Engineer: The target is ribosomal-protein-L7/L12-serine acetyltransferase from Oceanospirillales: MIELRDFIHDDAQTLQRLANNPKVSRYLVDIFPYPYTDTDAEWWITTGSKQGITKVILHNGEFVGSVAAVRRTHEQRHMASVGYWLGEPFWGQGIAATALQQLTEEVFATTDIQKLSAGVFSPNTASMRVLEKAGYHREAILKKAILKPEGLLDEHIFVRFRDM

The starting minibinder is: MTAKEEARELMRKYSQEGKLSEEEKKRLLELLKYLIDEGQLSQHEVDPLYGMGFIPREVLEEADYYIQRR

Structure prediction before any mutation:
């Protein structure tokens, strides 16, 4: 049973524990601050999680990760970037695809956003499968677009349009 | 200190103190632009930094503007 809800104050300890894992945080963004502290979690819950559509992923009532949509600005304000993370123990169980489907439906039901977008770097075929299972399709491959410590990577752009 | 290390320090300060000075916001933006230009940071990485509370709204808006004009 996968459900989404807003962050609440009592989530702080679980958030800190799950996010303070370099395998999780570095997989999100390689400049993500580490260690992830109690102060970071309190800031997130009181302020950061209110800056867009950001949800706790519940699996059978347990907080296992988060999904979010961040509205873009200026000429792209009709778009949002989407992302997710799961605590390491919860990887490989099909949770992320279901959560992302539910987030997508909520974004289209509650906003005027027309296009959702996610970027996946070329080695990460698991995230590409998550996006495909959530109804996203590959719109572009930006060849050799990103330089990471492991080398030059392609960025695959996955999208989902309102009314599709 | 590398551009990534300096950016992390400013983002850490923001997430813990709830604010950056005008000079610190300007510096963070310069670092993000540098990382984007070097191909080390994509737009799909900048947006979650805002969404996770590590960069101020003003910095996101300026970074978005920069990316959109490239």
């Amino acid at each position: 049973m996968i459900e989404l809800r807003d962050f609440i104050h009592d989530d702080a300890q679980t958030l800190q524990r799950l996010a303070n894992n370099p395998k999780v945080s570095r997989y999100l963004v390689d400049i993500f601050p580490y260690p992830y502290t109690d102060t970071d979690a309190e800031w997130w819950i009181t302020t950061g999680s209110k800056q867009g559509i950001t949800k706790v992923i519940l699996h059978n009532g347990e907080f296992v990760g988060s999904v979010a949509a961040v509205r873009r600005t200026h000429e792209q304000r009709h778009m949002a970037s989407v992302g997710y993370w799961l605590g390491e123990p919860f990887w490989g169980q099909g949770i992320a695809a279901t959560a992302l489907q539910q987030l997508t439906e909520e974004v289209f039901a509650t906003t005027d956003i027309q296009k959702l977008s996610a970027g996946v770097f070329s080695p990460n075929t698991a995230s590409m499968r998550v996006l495909e299972k959530a109804g996203y399709h590959r719109e572009a491959i930006l060849k050799k677009a990103i330089l990471k410590p492991e080398g030059l990577l392609d960025e695959h752009i996955f999208v989902r349009f309102r009314d599709m | 200190m590398t551009a990534k290390e300096e950016a992390r320090e400013l983002m850490r300060k923001y997430s813990q103190e709830g604010k950056l000075s005008e000079e610190e916001k300007k510096r963070l933006l310069e670092l993000l632009k540098y990382l984007i230009d070097e191909g080390q940071l994509s737009q799909h990485e900048v947006d979650p930094l805002y969404g996770m509370g590590f960069i101020p709204r003003e910095v996101l808006e300026e970074a978005d503007y920069y990316i959109q004009r490239r």

Analyst: None of these binders has been made or assayed, so every structure and binding effect is a prediction.

Engineer: Round 1 is R8K/D64V. Binder R8 touches target I31 and hydrogen-bonds to the D30 backbone, while binder D64 bonds to target T73. What happens?

Analyst: The pair is expected to hurt, so the start remains the working design. K8 keeps only I31, and V64 has no lasting contact. Lysine may be a poor substitute for arginine's broader hydrogen-bonding head, but either mutation could be responsible.

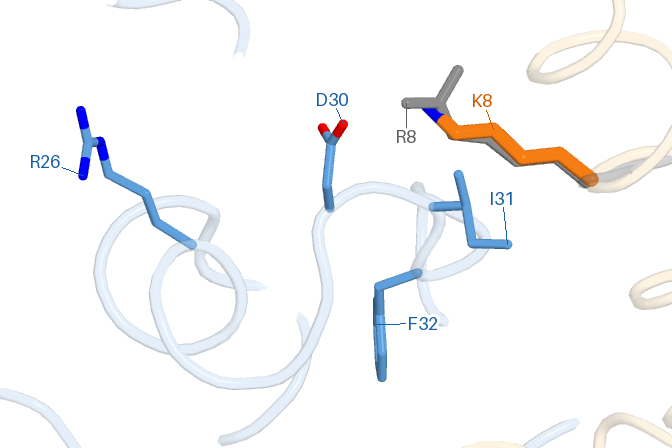
R8K beside target R26, D30, I31 and F32, with the old side chain gray, the new one orange and target residues blue. Here and below, any dashes link polar atoms that lie close in one sampled model; a bond that most other predictions lack is treated as absent in the text.

Engineer: Round 2 is K4R/E61K. Binder K4 forms a salt bridge with target D30 and touches I31; binder E61 meets target T73 and H74.

Analyst: This is expected to hurt. R4 keeps both contacts but sits near positively charged target K148, and K61 only grazes T73. Charge repulsion and a looser hold on that target loop are both plausible costs.

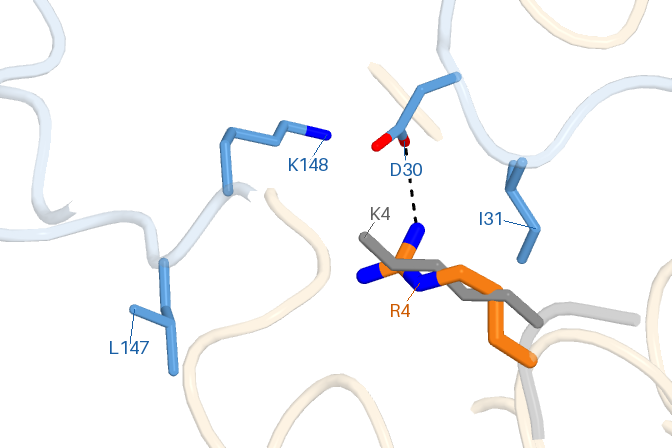
K4R with target D30, I31, L147 and K148.

Engineer: What about S15T/Q16H in round 3? In the binder's first helix, S15 hydrogen-bonds to target D40 and Q16 rests on target T39.

Analyst: These mutations are expected to help, and both enter the working design. H16 stays on T39, while T15 keeps the D40 bond and adds packing against target W43. Threonine probably suits the spot by offering a hydroxyl to the acid and a methyl to the ring, though its effect isn't isolated.

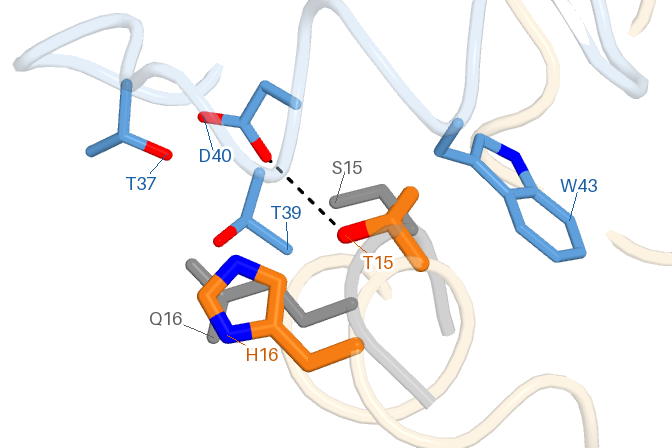
S15T/Q16H with target T37, T39, D40 and W43.

Engineer: Round 4 puts R57K/D64N in the fourth helix, where R57 brushes target T73 and D64 hydrogen-bonds to it.

Analyst: Little change is expected, and the working design stays. K57 makes no stable contact, while N64 preserves both bonds to T73, suggesting that they need no negative charge.

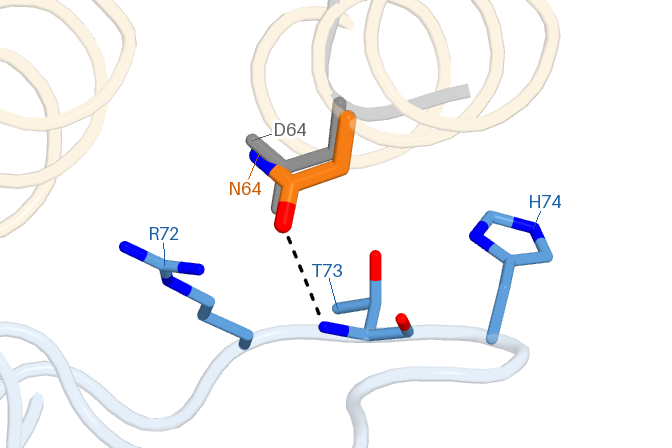
D64N with target R72, T73 and H74.

Engineer: Round 5 is L49V/F54E. Binder L49 lies against target V29 and I31, and binder F54 against target F32 and P33.

Analyst: That is expected to hurt badly. The binder can no longer be placed reliably, so its new contacts are unknown. Shortening one hydrophobic side chain and charging another likely spoils the fit to this nonpolar patch.

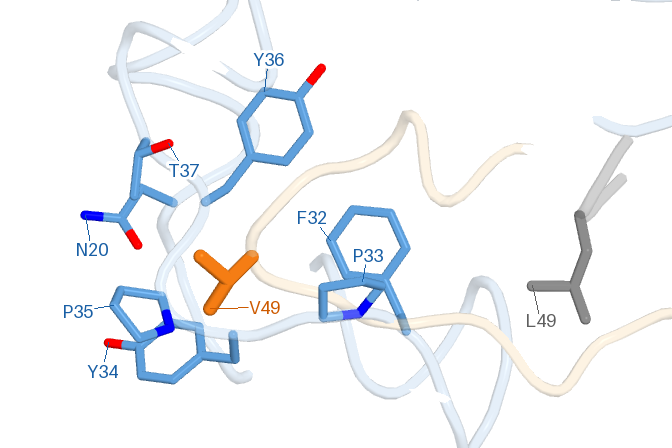
L49V, with the variant overlaid on the earlier design's pose, near target N20 and F32 through T37.

Engineer: In round 6, Y65N/Q68N changes the fourth helix. Binder Y65 leans on target H74; binder Q68 bonds to the target's T73 backbone and touches Q76.

Analyst: The shorter side chains are expected to hurt. N65 hardly reaches H74, and N68 bonds to Q76 in place of T73. Reduced reach at either position could explain it.

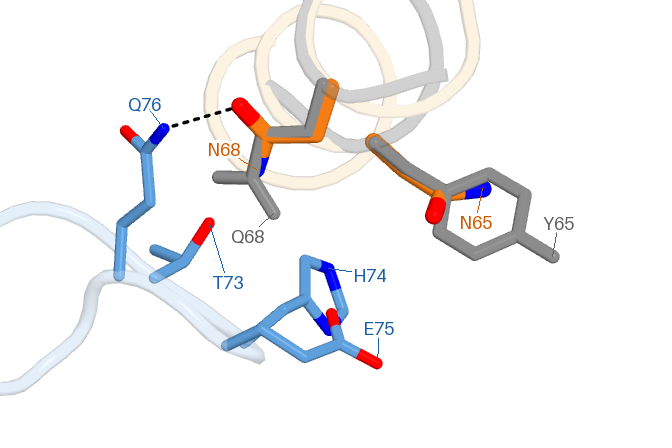
Y65N/Q68N with target T73, H74, E75 and Q76.

Engineer: Round 7 is Q40V/G53Y. These binder loop residues hydrogen-bond through their backbones, Q40 to target K148 and G53 to target W43.

Analyst: It is expected to hurt severely, and no trustworthy binding arrangement emerges. Glycine allows tight turns and close approaches that tyrosine may obstruct, although branched valine could also disturb its loop.

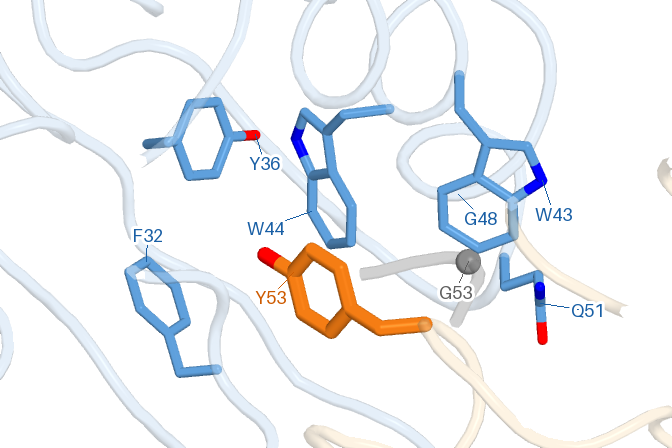
G53Y with target F32, Y36, W43, W44, G48 and Q51.

Engineer: How does round 8, D47F/Q68N, fare? Binder D47 makes a salt bridge with target R72 and a hydrogen bond with S81; binder Q68 spans target T73 and Q76.

Analyst: The combination is expected to hurt. F47 lies against target V70, R72 and S81 without either polar interaction, and binder Q43 loses R72 too. N68 again gives up T73. An acid probably suits that arginine better, but both mutations remove bonds.

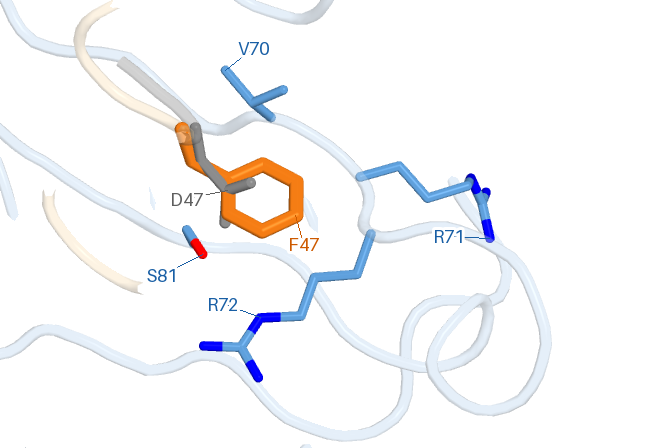
D47F with target V70, R71, R72 and S81.

Engineer: Round 9 is R57F/L60F. Both old residues, on the binder's fourth helix, only skim target T73.

Analyst: The two rings are expected to help and join the working design. F57 settles against T73, F60 covers target V70 and T73, and binder E61 trades a hydrogen bond for packing on target T73 and H74. Larger nonpolar faces seem to fill a loose part of the interface.

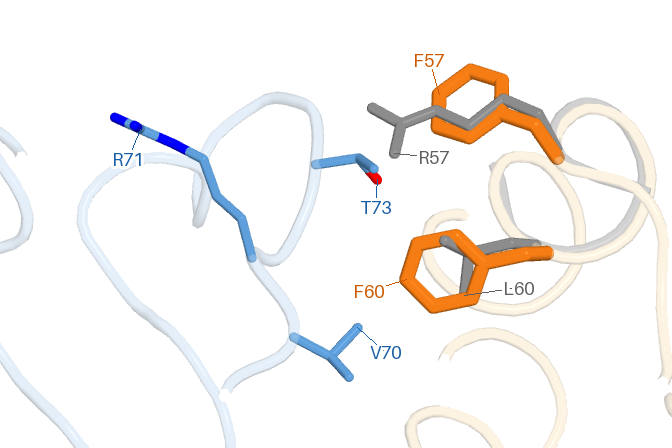
R57F/L60F with target V70, R71 and T73.

Engineer: Round 10 brings L35H/F54V. Binder L35 lightly contacts target I31, and binder F54 covers target F32, P33 and Y36.

Analyst: This pair is expected to hurt. H35 and binder A7 gain packing against I31, but V54 reaches only F32 and P33. Valine may be too small, or polar histidine may be uncomfortable beside I31.

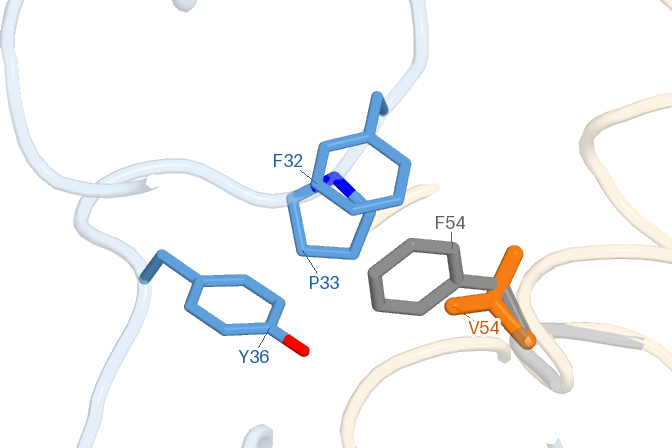
F54V with target F32, P33 and Y36.

Engineer: Round 11 is R12Y/H44N. Binder R12 pairs with target D40 and bonds to the P35 backbone. Binder H44 bonds to target R72 and S117 and lies along S117, A118 and G119.

Analyst: Together they are expected to hurt greatly. Y12 scarcely meets D40, and binder T15 and H16 lose their bonds to it. N44 bonds to target G119 and E155 but packs only against G119. Both the D40 network and histidine's fit may matter.

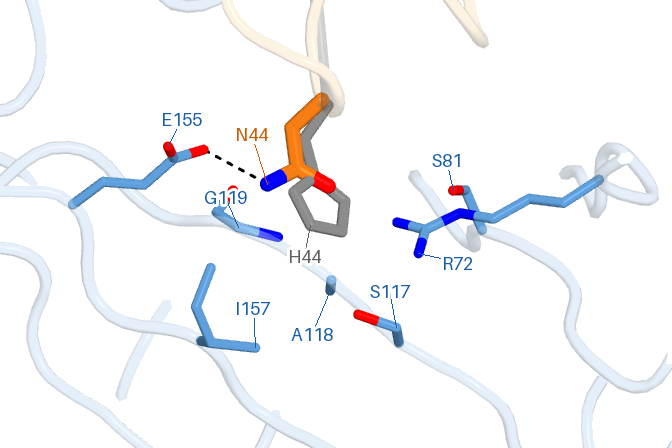
H44N with target R72, S81, S117, A118, G119, E155 and I157.

Engineer: And H16Q/D64H in round 12? Binder H16 touches target T39 and now bonds to D40, while binder D64 bonds to target T73.

Analyst: These are expected to hurt a great deal. H64 retains the T73 bonds and adds contact with target R72, whereas Q16 loses D40 and nearly leaves T39. That points toward position 16, without clearing the bulkier H64.

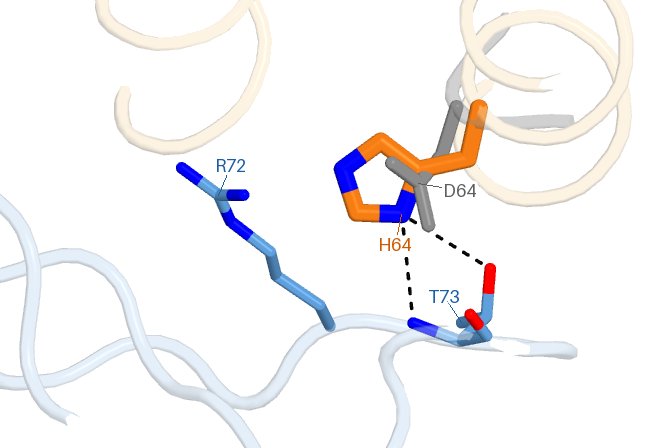
D64H with target R72 and T73.

Engineer: Round 13 is P48A/D64Q. P48, in the binder's third helix, has no persistent target contact, and binder D64 holds target T73 through hydrogen bonds.

Analyst: The change is expected to help, and the working design takes both mutations. A48 just brushes target V29, and Q64 gives up the T73 bonds for glancing contacts. Binder R12 gains packing on target P33, and binder Q43 and Q68 gain bonds to target Q76 and E75, respectively. The mutated residues' contacts don't explain the gain; replacing proline may let the helix sit better.

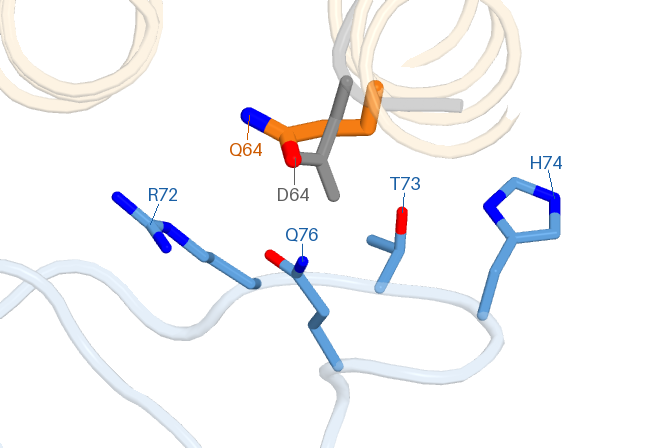
D64Q with target R72, T73, H74 and Q76.

Engineer: Round 14 is Y50S/M52N, also in the third helix. Binder Y50 contacts target Q51 and V70, and binder M52 nestles against target L28 and F32.

Analyst: Going small and polar is expected to hurt. S50 loses its contacts, and N52 shifts to target W44, bonding to G48, Q51 and T54. Binder Y14 and G53 also release target W43. The new bonds apparently cannot repay the lost packing.

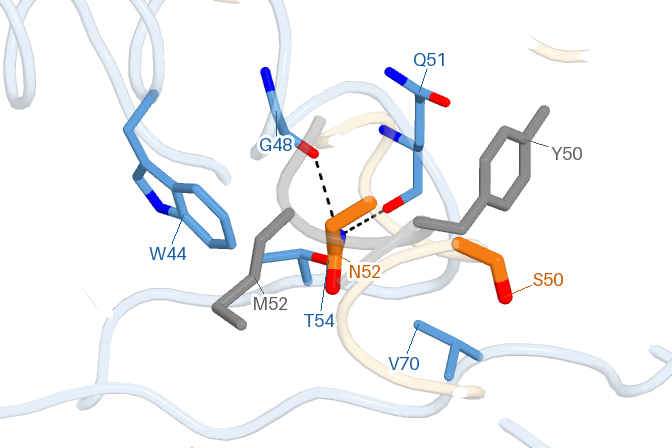
Y50S/M52N, with the old binder overlaid on the new pose, near target W44, G48, Q51, T54 and V70.

Engineer: What of round 15, Q40H/F54L? Binder Q40 bonds through its backbone to target K148, and binder F54 sits on target F32 and P33.

Analyst: It is expected to neither help nor hurt, so it isn't kept. H40 preserves the bond and adds contacts with target L147, while L54 holds F32 and P33. Leucine seems large and nonpolar enough to stand in for the ring.

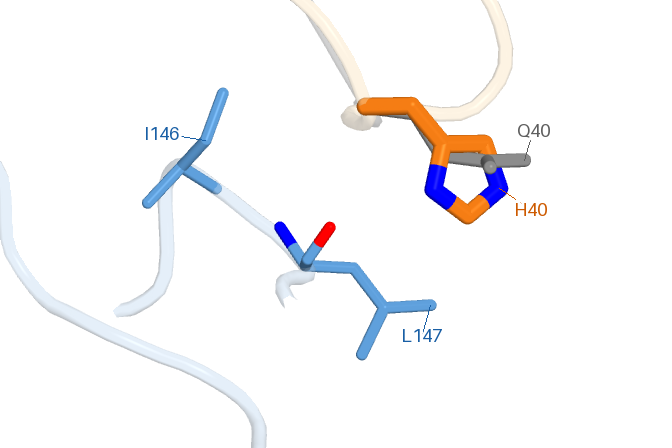
Q40H with target I146 and L147.

Engineer: Round 16 is S42G/H44N. Binder S42 touches target F121; binder H44 lies along target S117 to G119 and bonds to R72, S117 and E155.

Analyst: This is expected to hurt substantially. G42 merely grazes target I146. N44 bonds to target R72, S81 and E155 but loses the strand packing. Both H44N variants fare very poorly, suggesting that hydrogen bonds cannot replace the ring, though each carries a second mutation.

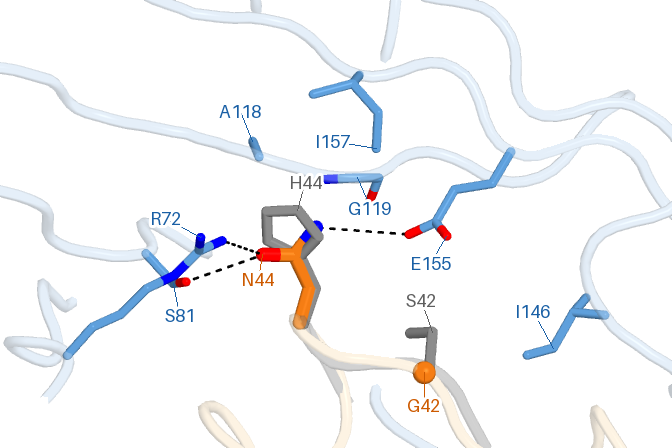
S42G/H44N with target R72, S81, A118, G119, I146, E155 and I157.

Engineer: Round 17 is R12I/G51R. Binder R12 engages target P33, P35 and D40, while binder G51 has only faint contact with target W44, G48 and V70.

Analyst: The expected effect is about neutral, leaving the working design unchanged. I12 keeps only P33, while R51 reaches target A68 and V70 and bonds to S81. A gain may offset a loss, or the D40 salt bridge may be dispensable.

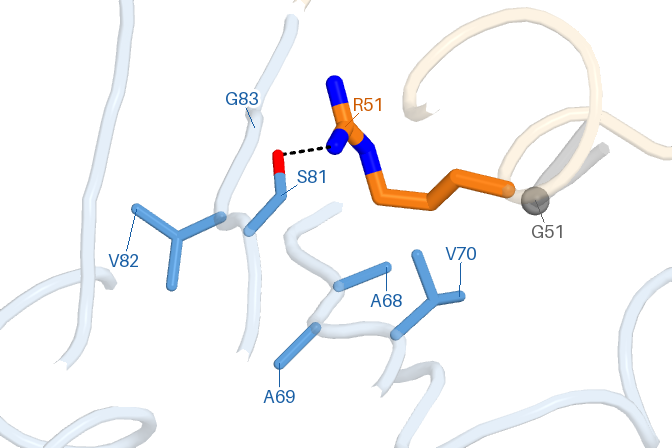
G51R with target A68, A69, V70, S81, V82 and G83.

Engineer: Round 18 is Q68H/R69I. Binder Q68 bonds to the backbones of target T73 and E75 and touches Q76; binder R69 just reaches E75.

Analyst: These mutations are expected to hurt. H68 keeps only a trace of the Q76 contact, and I69 has no regular partner. Glutamine's long, flexible amide probably fits this loop better.

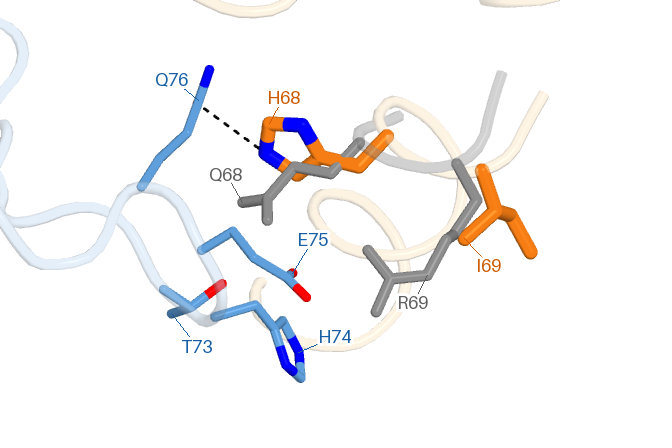
Q68H/R69I with target T73, H74, E75 and Q76.

Engineer: Round 19 is Q40R/E45P. Both binder residues engage target K148, Q40 through its backbone and E45 through a salt bridge. E45 also touches target V29 and F121, close to the like-charged D30.

Analyst: The pair is expected to hurt sharply. R40 rests on target L147, P45 keeps only V29, and both links to K148 vanish. Proline cannot pair with lysine, and the added positive charge may compound the loss.

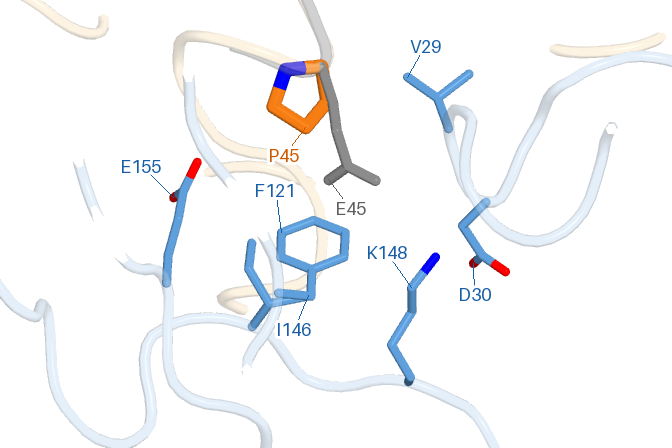
E45P with target V29, D30, F121, I146, K148 and E155.

Engineer: Which design comes out best?

Analyst: The working design from round 13, carrying S15T/Q16H/P48A/R57F/L60F/D64Q, is predicted to be far better than the start, with a confidently modelled interface. Its sequence is: MTAKEEARELMRKYTHEGKLSEEEKKRLLELLKYLIDEGQLSQHEVDALYGMGFIPFEVFEEAQYYIQRR

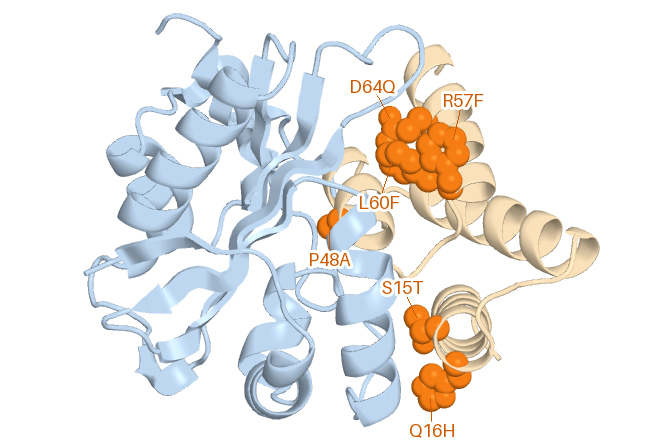
The whole final complex, with the target pale blue, the binder pale orange and side chains that differ from the start as orange spheres.

Engineer: What does this target want from a binder?

Analyst: The mutations come in pairs, so individual preferences are inferences. The predictions favor sizeable hydrophobic side chains over target L28 to P33: binder L49, M52 and phenylalanine or leucine at 54, with Y50 nearby on target Q51 and V70. They also favor well-matched polar groups in the third helix: binder H44 along the target's S117 strand, E45 opposite target K148, and D47 opposite target R72 and S81.

Around that core, they favor binder T15 and H16 near target D40, and aromatic rings at binder 57 and 60, although F60 has no firm target contact in the final model. Binder Y65 and Q68 supply the reach for the target's T73 to Q76 loop. Alanine at binder 48 is favored together with glutamine at 64, even without the D64 hydrogen bonds.

The predictions disfavor variants that shrink the binder's hydrophobic residues or make them polar, replace H44 with asparagine, remove the acids at 45 or 47, or put bulk at G53. At this interface, extra hydrogen bonds appear to be a poor trade for close packing.